Side-chain swaps in a minibinder against UDP-N-acetylmuramyl peptide synthase

How does a helical protein get a grip on a surface made largely of loops? The site considered here, on UDP-N-acetylmuramyl peptide synthase from Bifidobacterium, mixes alanines and glycines with charged, polar and larger nonpolar residues. A binder must match that uneven shape, and repay the cost of stripping water from any polar group it covers.

The target sequence is: MSVVTEAVGRRMTLGDICSRYGFELVPQFAGSVTITSISSDIDSIMPGALFTPLQDVDAETLHIAHTRGAYAAIVPHTSEQVGRQAGYPVIIAQPTPEQIGALAASIAGEPSHALAVFAVGGQDGDEVQATAIRLATFLHMLGNPVGQVNAAGSSSLERQLNLSYPLDIYDIQHTMAVCAEDGAAAIIIALEPGTLADHALEGTSVDVAGSCDALTPTLLKTTLADWTQRYGLSLEGNNQMIYQRDAETDEIAAEAVDGSAGVGDASRLSLSIAMVMAAGVRKSNIRNALRVSSEMQ

The starting design, a minibinder of 73 residues, is: MTLEEEWDKEFRPLKNLILSLLSSNDFEGAKRLLDAGREKFGASDDPGIRELFARFEARFERLIEYRKREAER

The predicted pose of the binder on its target:
């Protein structure tokens, strides 16, 4: 007997969505309609899409979305009459960012479950971007295929991604799905406003978060609250920690960096080491890999 | 609790440890943990969990192949 493997992506019905979140479906008998993508951007609609404009919408916009392939739309209560007149299924709801994130992640196939997700943040966006690049380089030097989400340049392994920044919830889930499909083990996300729109990480589980800035215990709490509120940062389990460089990782980084390294490379490498150790890579393996890399120069 | 929430809570710590062992060149340790995961998630009564684990298992094999090719360069 042959085994037929169903498509890996999660097919969702309108009935499932509405039952999960308590949303109203119009007409109620449309519950078996399936969707395969989600978009708030009318120009990105693909056949099988759930259109989510996130604001009041007029009949012309709903018509164009349907013509471009939307099977359904979510409309707010303030556009309810327009939605009821659309001529195809609509969900009357005002989803929270958390609900949109969960839905987008489900449709994308939960790509953050397949990746080790690293997020680097800080007050200086340029430093965050440079540090995310350094962490990506370090993870690759350790033998990992990596993806990177960064306004300085996003990539999936060797492939450069042409993205429009800042990235929203849908962009992040799609990008992670691309990286996972390409075989990335890890993804590095630059946690700063040039790269990420508000709430962009809703529906994404982050394994390791790090800060370019020194954090006292008080600053750690307020920073974590800010990143949660602004970006939808969600850290795994009991690990409510933002990692930072310390004396040990500074020492390891200093041993690896020669005098020709650019300004700030030692501090960026030090944070990168701290974050990779937080992910469970042993210190001795890090030292050995850095020593071998230096000798091959 | 949804399938995604149960998978994330139960499997994510194991996934992260497997990936960290690969990064530490402990391929035997990573394989042992993958095998342990197969006993729990590959035999799950939930077909969604079985499929999610099978997808990760296929990715593990590609990760091993990637590291072999990079070592040859």
């Amino acid at each position: 007997m042959s085994v037929v493997t169903e498509a890996v992506g999660r097919r969702m019905t309108l009935g499932d969505i509405c039952s999960r979140y308590g949303f109203e479906l119009v007409p109620q008998f449309a519950g078996s309609v399936t969707i395969t993508s989600i978009s708030s951007d009318i120009d990105s609609i693909m056949p099988g899409a759930l259109f989510t404009p996130l604001q009041d919408v007029d009949a012309e916009t709903l018509h164009i979305a349907h013509t471009r392939g939307a099977y359904a739309a979510i409309v707010p209560h303030t556009s309810e009459q327009v939605g009821r007149q659309a001529g195809y299924p609509v969900i009357i709801a005002q989803p929270t960012p958390e609900q949109i994130g969960a839905l987008a992640a489900s449709i994308a196939g939960e790509p953050s479950h397949a990746l080790a997700v690293f997020a680097v943040g800080g007050q200086d966006g340029d430093e965050v971007q440079a540090t995310a690049i350094r962490l990506a380089t370090f993870l690759h030097m350790l033998g990992n295929p990596v993806g990177q989400v960064n306004a300085a340049g996003s990539s999936s392994l060797e492939r450069q991604l042409n993205l429009s920044y800042p990235l929203d919830i849908y962009d992040i889930q799609h990008t992670m799905a691309v990286c996972a499909e390409d075989g990335a083990a890890a993804i590095i996300i630059a946690l700063e406003p040039g790269t990420l729109a508000d709430h962009a990480l809703e529906g994404t589980s982050v394994d390791v978060a790090g800060s370019c800035d020194a954090l006292t215990p008080t600053l750690l709490k307020t920073t974590l609250a800010d990143w949660t509120q602004r970006y939808g940062l969600s850290l795994e389990g009991n690990n409510q920690m933002i990692y930072q460089r310390d004396a040990e990782t500074d020492e390891i980084a200093a041993e690896a960096v020669d005098g020709s390294a650019g300004v700030g490379d030692a501090s960026r490498l030090s944070l990168s080491i701290a974050m990779v150790m937080a992910a469970g890579v042993r210190k001795s393996n890090i030292r050995n890999a850095l020593r071998v890399s230096s000798e091959m120069q | 609790m949804t399938l995604e929430e149960e998978w994330d809570k139960e499997f994510r710590p194991l996934k992260n440890l497997i990936l960290s062992l690969l990064s530490s060149n402990d391929f035997e340790g990573a394989k042992r943990l993958l095998d342990a995961g197969r006993e729990k998630f590959g035999a799950s009564d939930d077909p969604g969990i079985r499929e999610l684990f099978a997808r990760f298992e296929a990715r593990f094999e590609r990760l091993i192949e990637y590291r072999k090719r990079e070592a040859e360069r």

It meets the target through its first and third helices. All structures and binding effects here are computed, and none is measured. Each trial applies its swaps to the running best, which is initially the starting design.

Is the S24D variant a stronger binder than the running best? Prediction: no, far weaker. The binder's Ser24, on helix 1, hydrogen-bonds to the backbone of target Arg282 and, through its own backbone, to target Asn285, against which it also rests. Aspartate might seem a natural neighbour for an arginine, yet the variant cannot be placed reliably on the target, so there are no new contacts to explain the result. Serine stays.

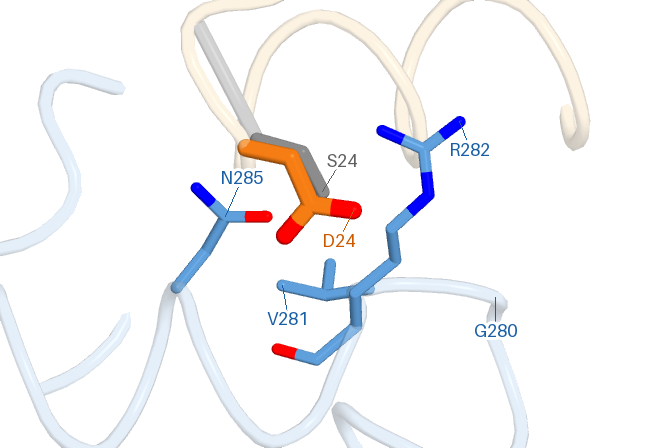
S24D laid onto the earlier pose near target Gly280, Val281, Arg282 and Asn285, with the old side chain gray, the new one orange and target residues blue. In every panel, a dashed line is a polar contact in that particular model; the discussion ignores those that don't recur across predictions.

Does binding survive L14K intact? Prediction: yes, essentially intact. Neither leucine nor lysine at this helix 1 position keeps in contact with the target. The binder shifts: its Trp7 and Asp8 let go of target His113, while its Arg12 gains a hydrogen bond to that residue and its Lys15 gains one to the backbone of target Ser112. These changes may roughly cancel, and the swap is not kept.

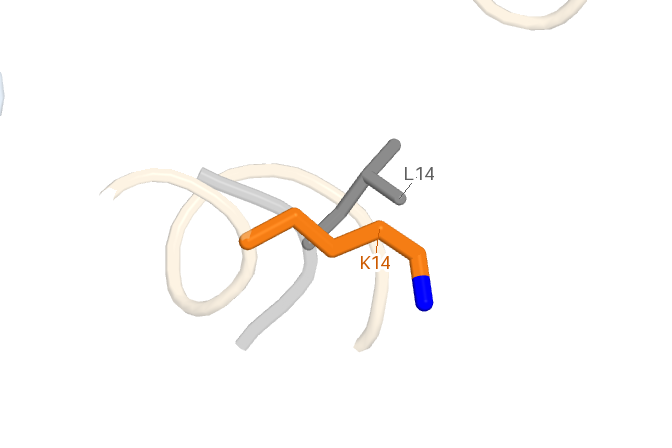
L14K, with no target residue close enough to be drawn.

Weaker or stronger: the binder with E51L and R55Y together? Prediction: much weaker. Both positions lie on helix 3, where Glu51 grazes target Thr5 and Val8, and Arg55 grazes target Val8 and Gly109. With leucine and tyrosine there, no dependable pose emerges. Trading charged side chains for greasier ones may be costly at the wet rim of an interface, but neither swap can be blamed individually. Both are dropped.

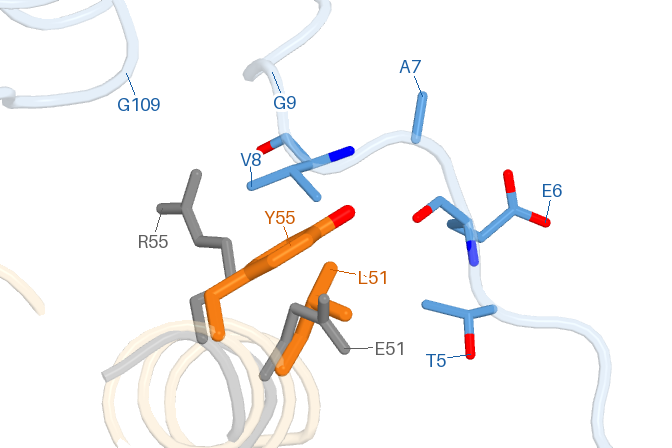
E51L and R55Y laid onto the earlier pose, near target Thr5, Val8 and Gly109.

Were the binder to carry R59H, how would it fare relative to the running best? Prediction: likely better. Arg59, on helix 3, lies against target Ala114 and hydrogen-bonds to the backbones of target Ala114 and Ala184. Histidine preserves all of this and also touches target Gly183. A compact ring plausibly suits these small residues, offering the same hydrogen bonds with less flexibility to surrender. Elsewhere, binder Glu4 gains a salt bridge to target Arg20. R59H joins the running best.

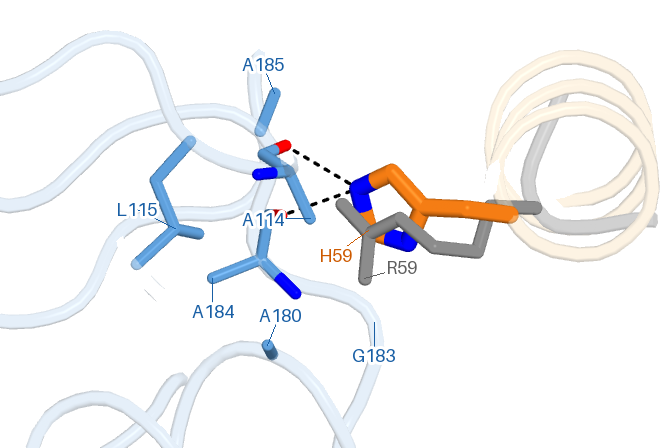
R59H among target Ala114, Ala180, Gly183, Ala184 and Ala185.

Is binding to the target diminished in the R55I variant? Prediction: yes, greatly diminished. In the current pose, binder Arg55 donates a hydrogen bond to the backbone of target Gly109. Isoleucine's side chain cannot do so, and the modelled complex becomes uncertain. Taken with the earlier tyrosine variant, this suggests that the position benefits from arginine's reach or charge. Arginine stays.

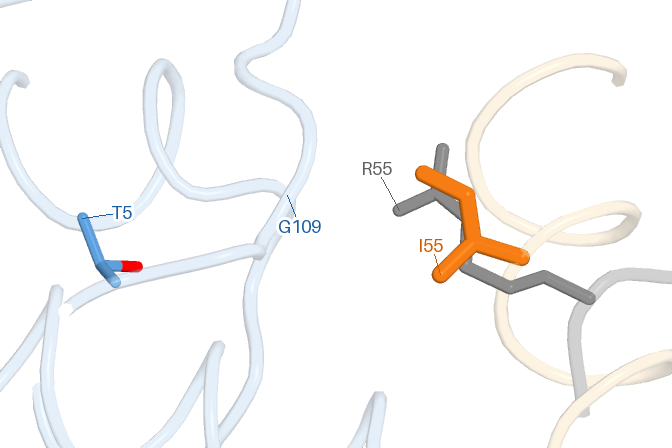
R55I near target Thr5 and Gly109.

Is the L19A variant a stronger binder than the running best? Prediction: no, far weaker. Binder Leu19, on helix 1, nestles against target Leu115 and Ala116. With alanine, the binder finds no convincing placement. A methyl group probably cannot span the gap, so the interface would lose buried nonpolar surface. Leucine is retained.

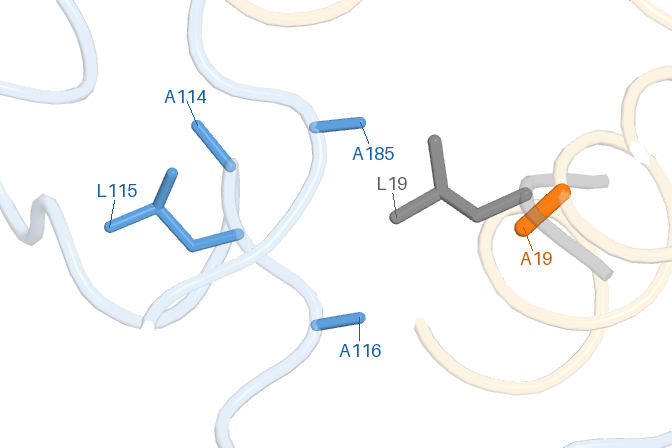
L19A near target Ala114, Leu115, Ala116 and Ala185.

Does binding survive S24D intact, now that the binder carries His59? Prediction: yes, and it improves. In this background, binder Ser24 offers only a backbone hydrogen bond to target Asn285. Aspartate keeps it, adds hydrogen bonds to the Asn285 side chain and the Arg282 backbone, and fits against target Val281 and Arg282. A carboxylate is a good acceptor for such donors, which may explain the gain. The first trial tested the same swap, so either the background matters or the prediction is sensitive to small differences in pose. S24D is carried forward.

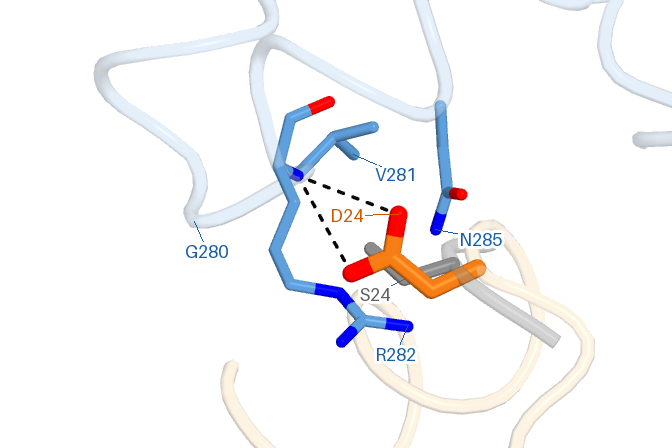
S24D beside target Gly280, Val281, Arg282 and Asn285.

Weaker or stronger: the binder with N16L? Prediction: much weaker. Binder Asn16, on helix 1, touches target Asp207 and hydrogen-bonds to it. Leucine keeps the touch without the bond, presumably leaving a carboxylate partly covered and short of a partner. The salt bridge from binder Glu4 to target Arg10 also disappears. The running best is unchanged.

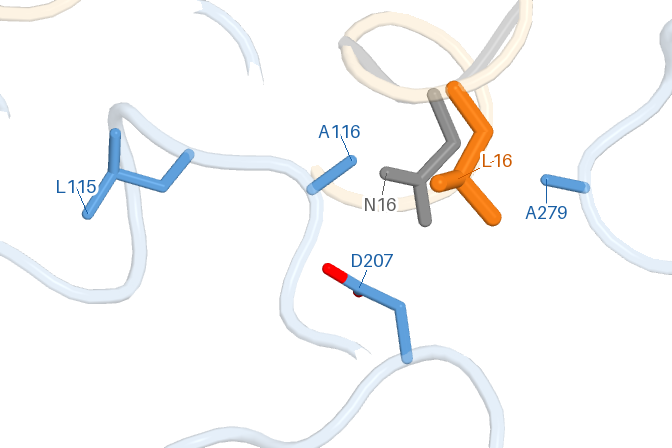
N16L near target Leu115, Ala116, Asp207 and Ala279.

Were the binder to carry N16L together with F60K, how would it fare? Prediction: likely better than the running best. Binder Leu16 again touches target Asp207 without a hydrogen bond. On helix 3, Phe60 has no lasting contact, whereas Lys60 reaches the backbone of target Ala114 with a hydrogen bond from its amino group. The pose shifts: binder Arg12 bonds to the Asp207 backbone, binder Lys15 settles on target Ala116, and binder Leu19 meets target Phe118.

Since N16L alone fares badly, F60K makes the difference here, perhaps by favoring a pose that compensates for the lost asparagine. F60K is not tested alone, so whether the leucine helps is unknown. Both swaps enter the running best.

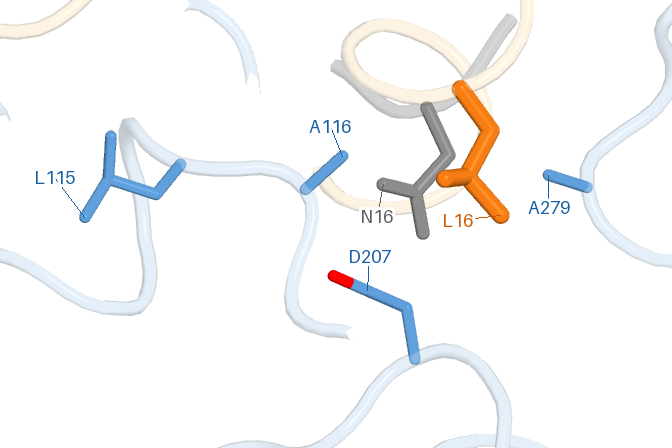
N16L in the double variant, near target Leu115, Ala116, Asp207 and Ala279.

Is binding to the target diminished in the variant with L19R and E51V? Prediction: yes, severely. Binder Leu19 now leans on target Phe118, while binder Glu51 only brushes target Arg10. The variant yields no trustworthy pose. Putting a charge against a nonpolar patch is a plausible cause, but valine also removes a charge from the rim, and the effects cannot be separated. Neither swap is kept.

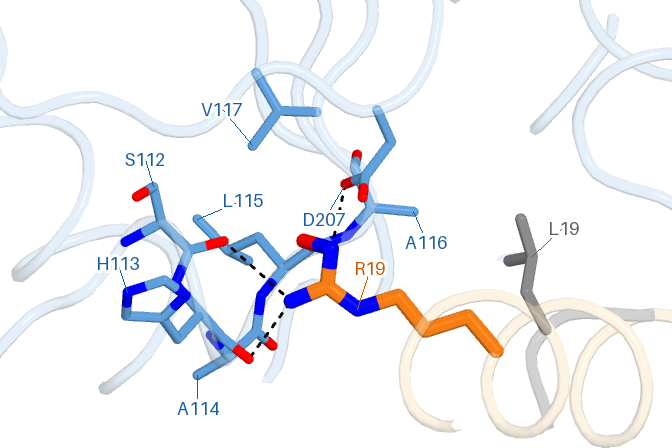
L19R near target residues Ser112 to Val117 and Asp207.

Is the S23N variant a stronger binder than the running best? Prediction: no, weaker. Binder Ser23, on helix 1, hydrogen-bonds to target Asn144 and touches target Val281, and asparagine does the same. Farther away, binder Arg12 gives up its salt bridge and hydrogen bond with target Asp207 and turns to target His113, which binder Trp7 leaves. The larger side chain may nudge the helix out of its preferred position. Serine stays.

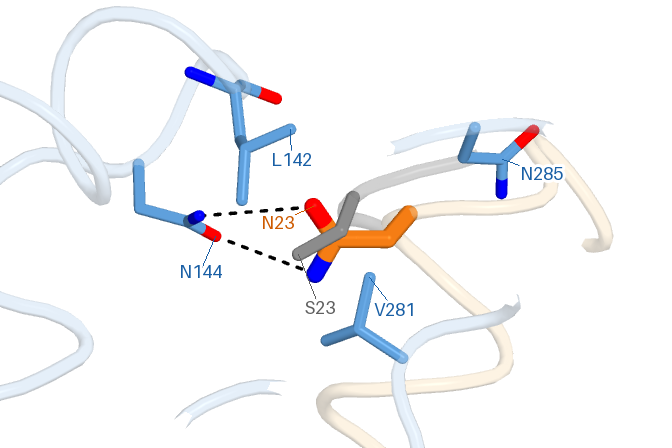
S23N among target Leu142, Asn144, Val281 and Asn285.

Does binding survive L19Y intact? Prediction: no, it weakens sharply. Where binder Leu19 contacts target Phe118, tyrosine instead spreads across target Ala116, Asn144, Ala279 and Val281, and binder Lys15 loses its contact with Ala116. Touching more residues need not mean fitting better. With alanine apparently too small and tyrosine perhaps too bulky or polar, the position seems to suit a medium aliphatic side chain. Leucine remains.

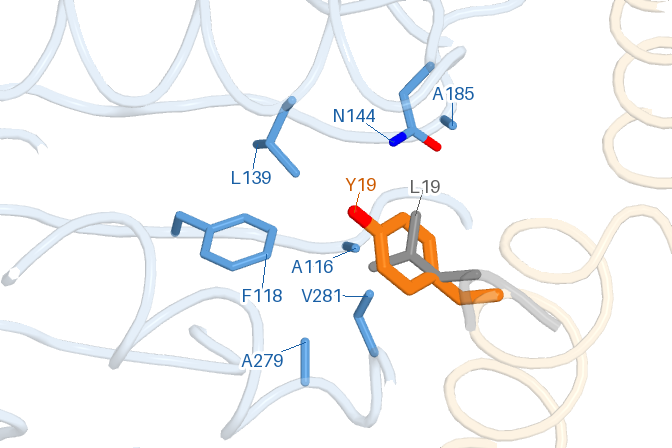
L19Y among target Ala116, Phe118, Asn144, Ala279 and Val281.

Weaker or stronger: the binder with F56Y? Prediction: much weaker. At this helix 3 position, both rings merely skim target His113. Binder Lys15 comes away from target Ala116, although binder Ser20 gains contact with target Val281 and binder His59 bonds to the backbone of target Ala180. These contacts do not explain so large a drop. Phenylalanine is kept.

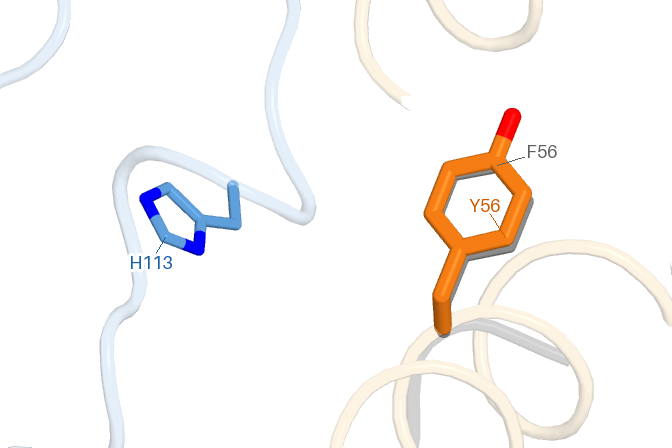
F56Y beside target His113.

Were the binder to carry E61S, how would it fare relative to the running best? Prediction: likely on par. Neither glutamate nor serine at this helix 3 position engages the target consistently, so the swap probably costs and gains little. It is not adopted.

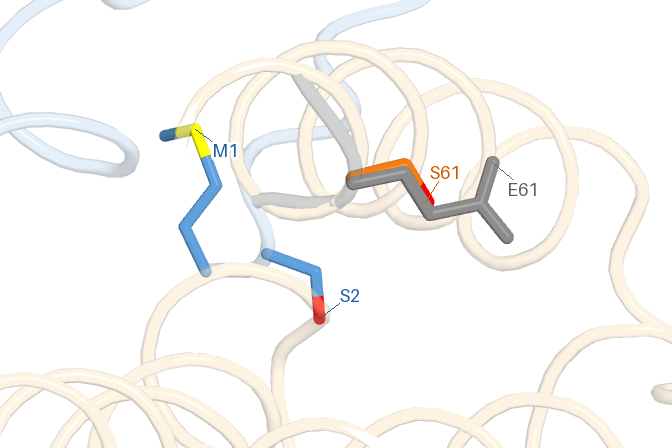
E61S, with target Met1 and Ser2 nearby.

The best design overall therefore carries N16L, S24D, R59H and F60K. It is predicted to bind far better than the starting design, with a confidently modelled interface.

Its sequence is: MTLEEEWDKEFRPLKLLILSLLSDNDFEGAKRLLDAGREKFGASDDPGIRELFARFEAHKERLIEYRKREAER

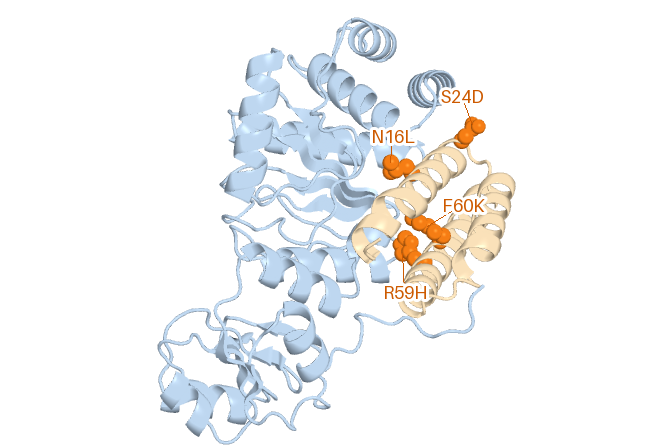
The whole final complex, with the target pale blue, the binder pale orange and the side chains that differ from the start as orange spheres.

What, then, does this target want? On binder helix 1, the predictions favor leucine at 19 against target Phe118, a small hydrogen-bonding serine at 23 beside target Asn144, and, once His59 is present, aspartate at 24, which in the final model pairs with target Arg282 and Asn285. Binder Arg12 and Lys15, though never varied, supply positive charge to target Asp207, and binder Trp7 covers target His113.

On binder helix 3, the predictions favor donors for the target's exposed backbone: histidine at 59 for Ala184 and, at least alongside Leu16, lysine at 60 for Ala114. Binder Leu63 and Tyr66, also unvaried, cover target Pro145, while binder Arg67 bonds to the backbone of target Gly143.

The predictions disfavor shrinking or enlarging binder Leu19, enlarging Ser23, replacing Arg55 with a nonpolar residue, adding a hydroxyl to Phe56, and introducing Leu16 without Lys60. Positions 14 and 61 tolerate the swaps tried. Above all, a swap's predicted effect can depend on the rest of the binder, so it deserves a fresh look when the background changes.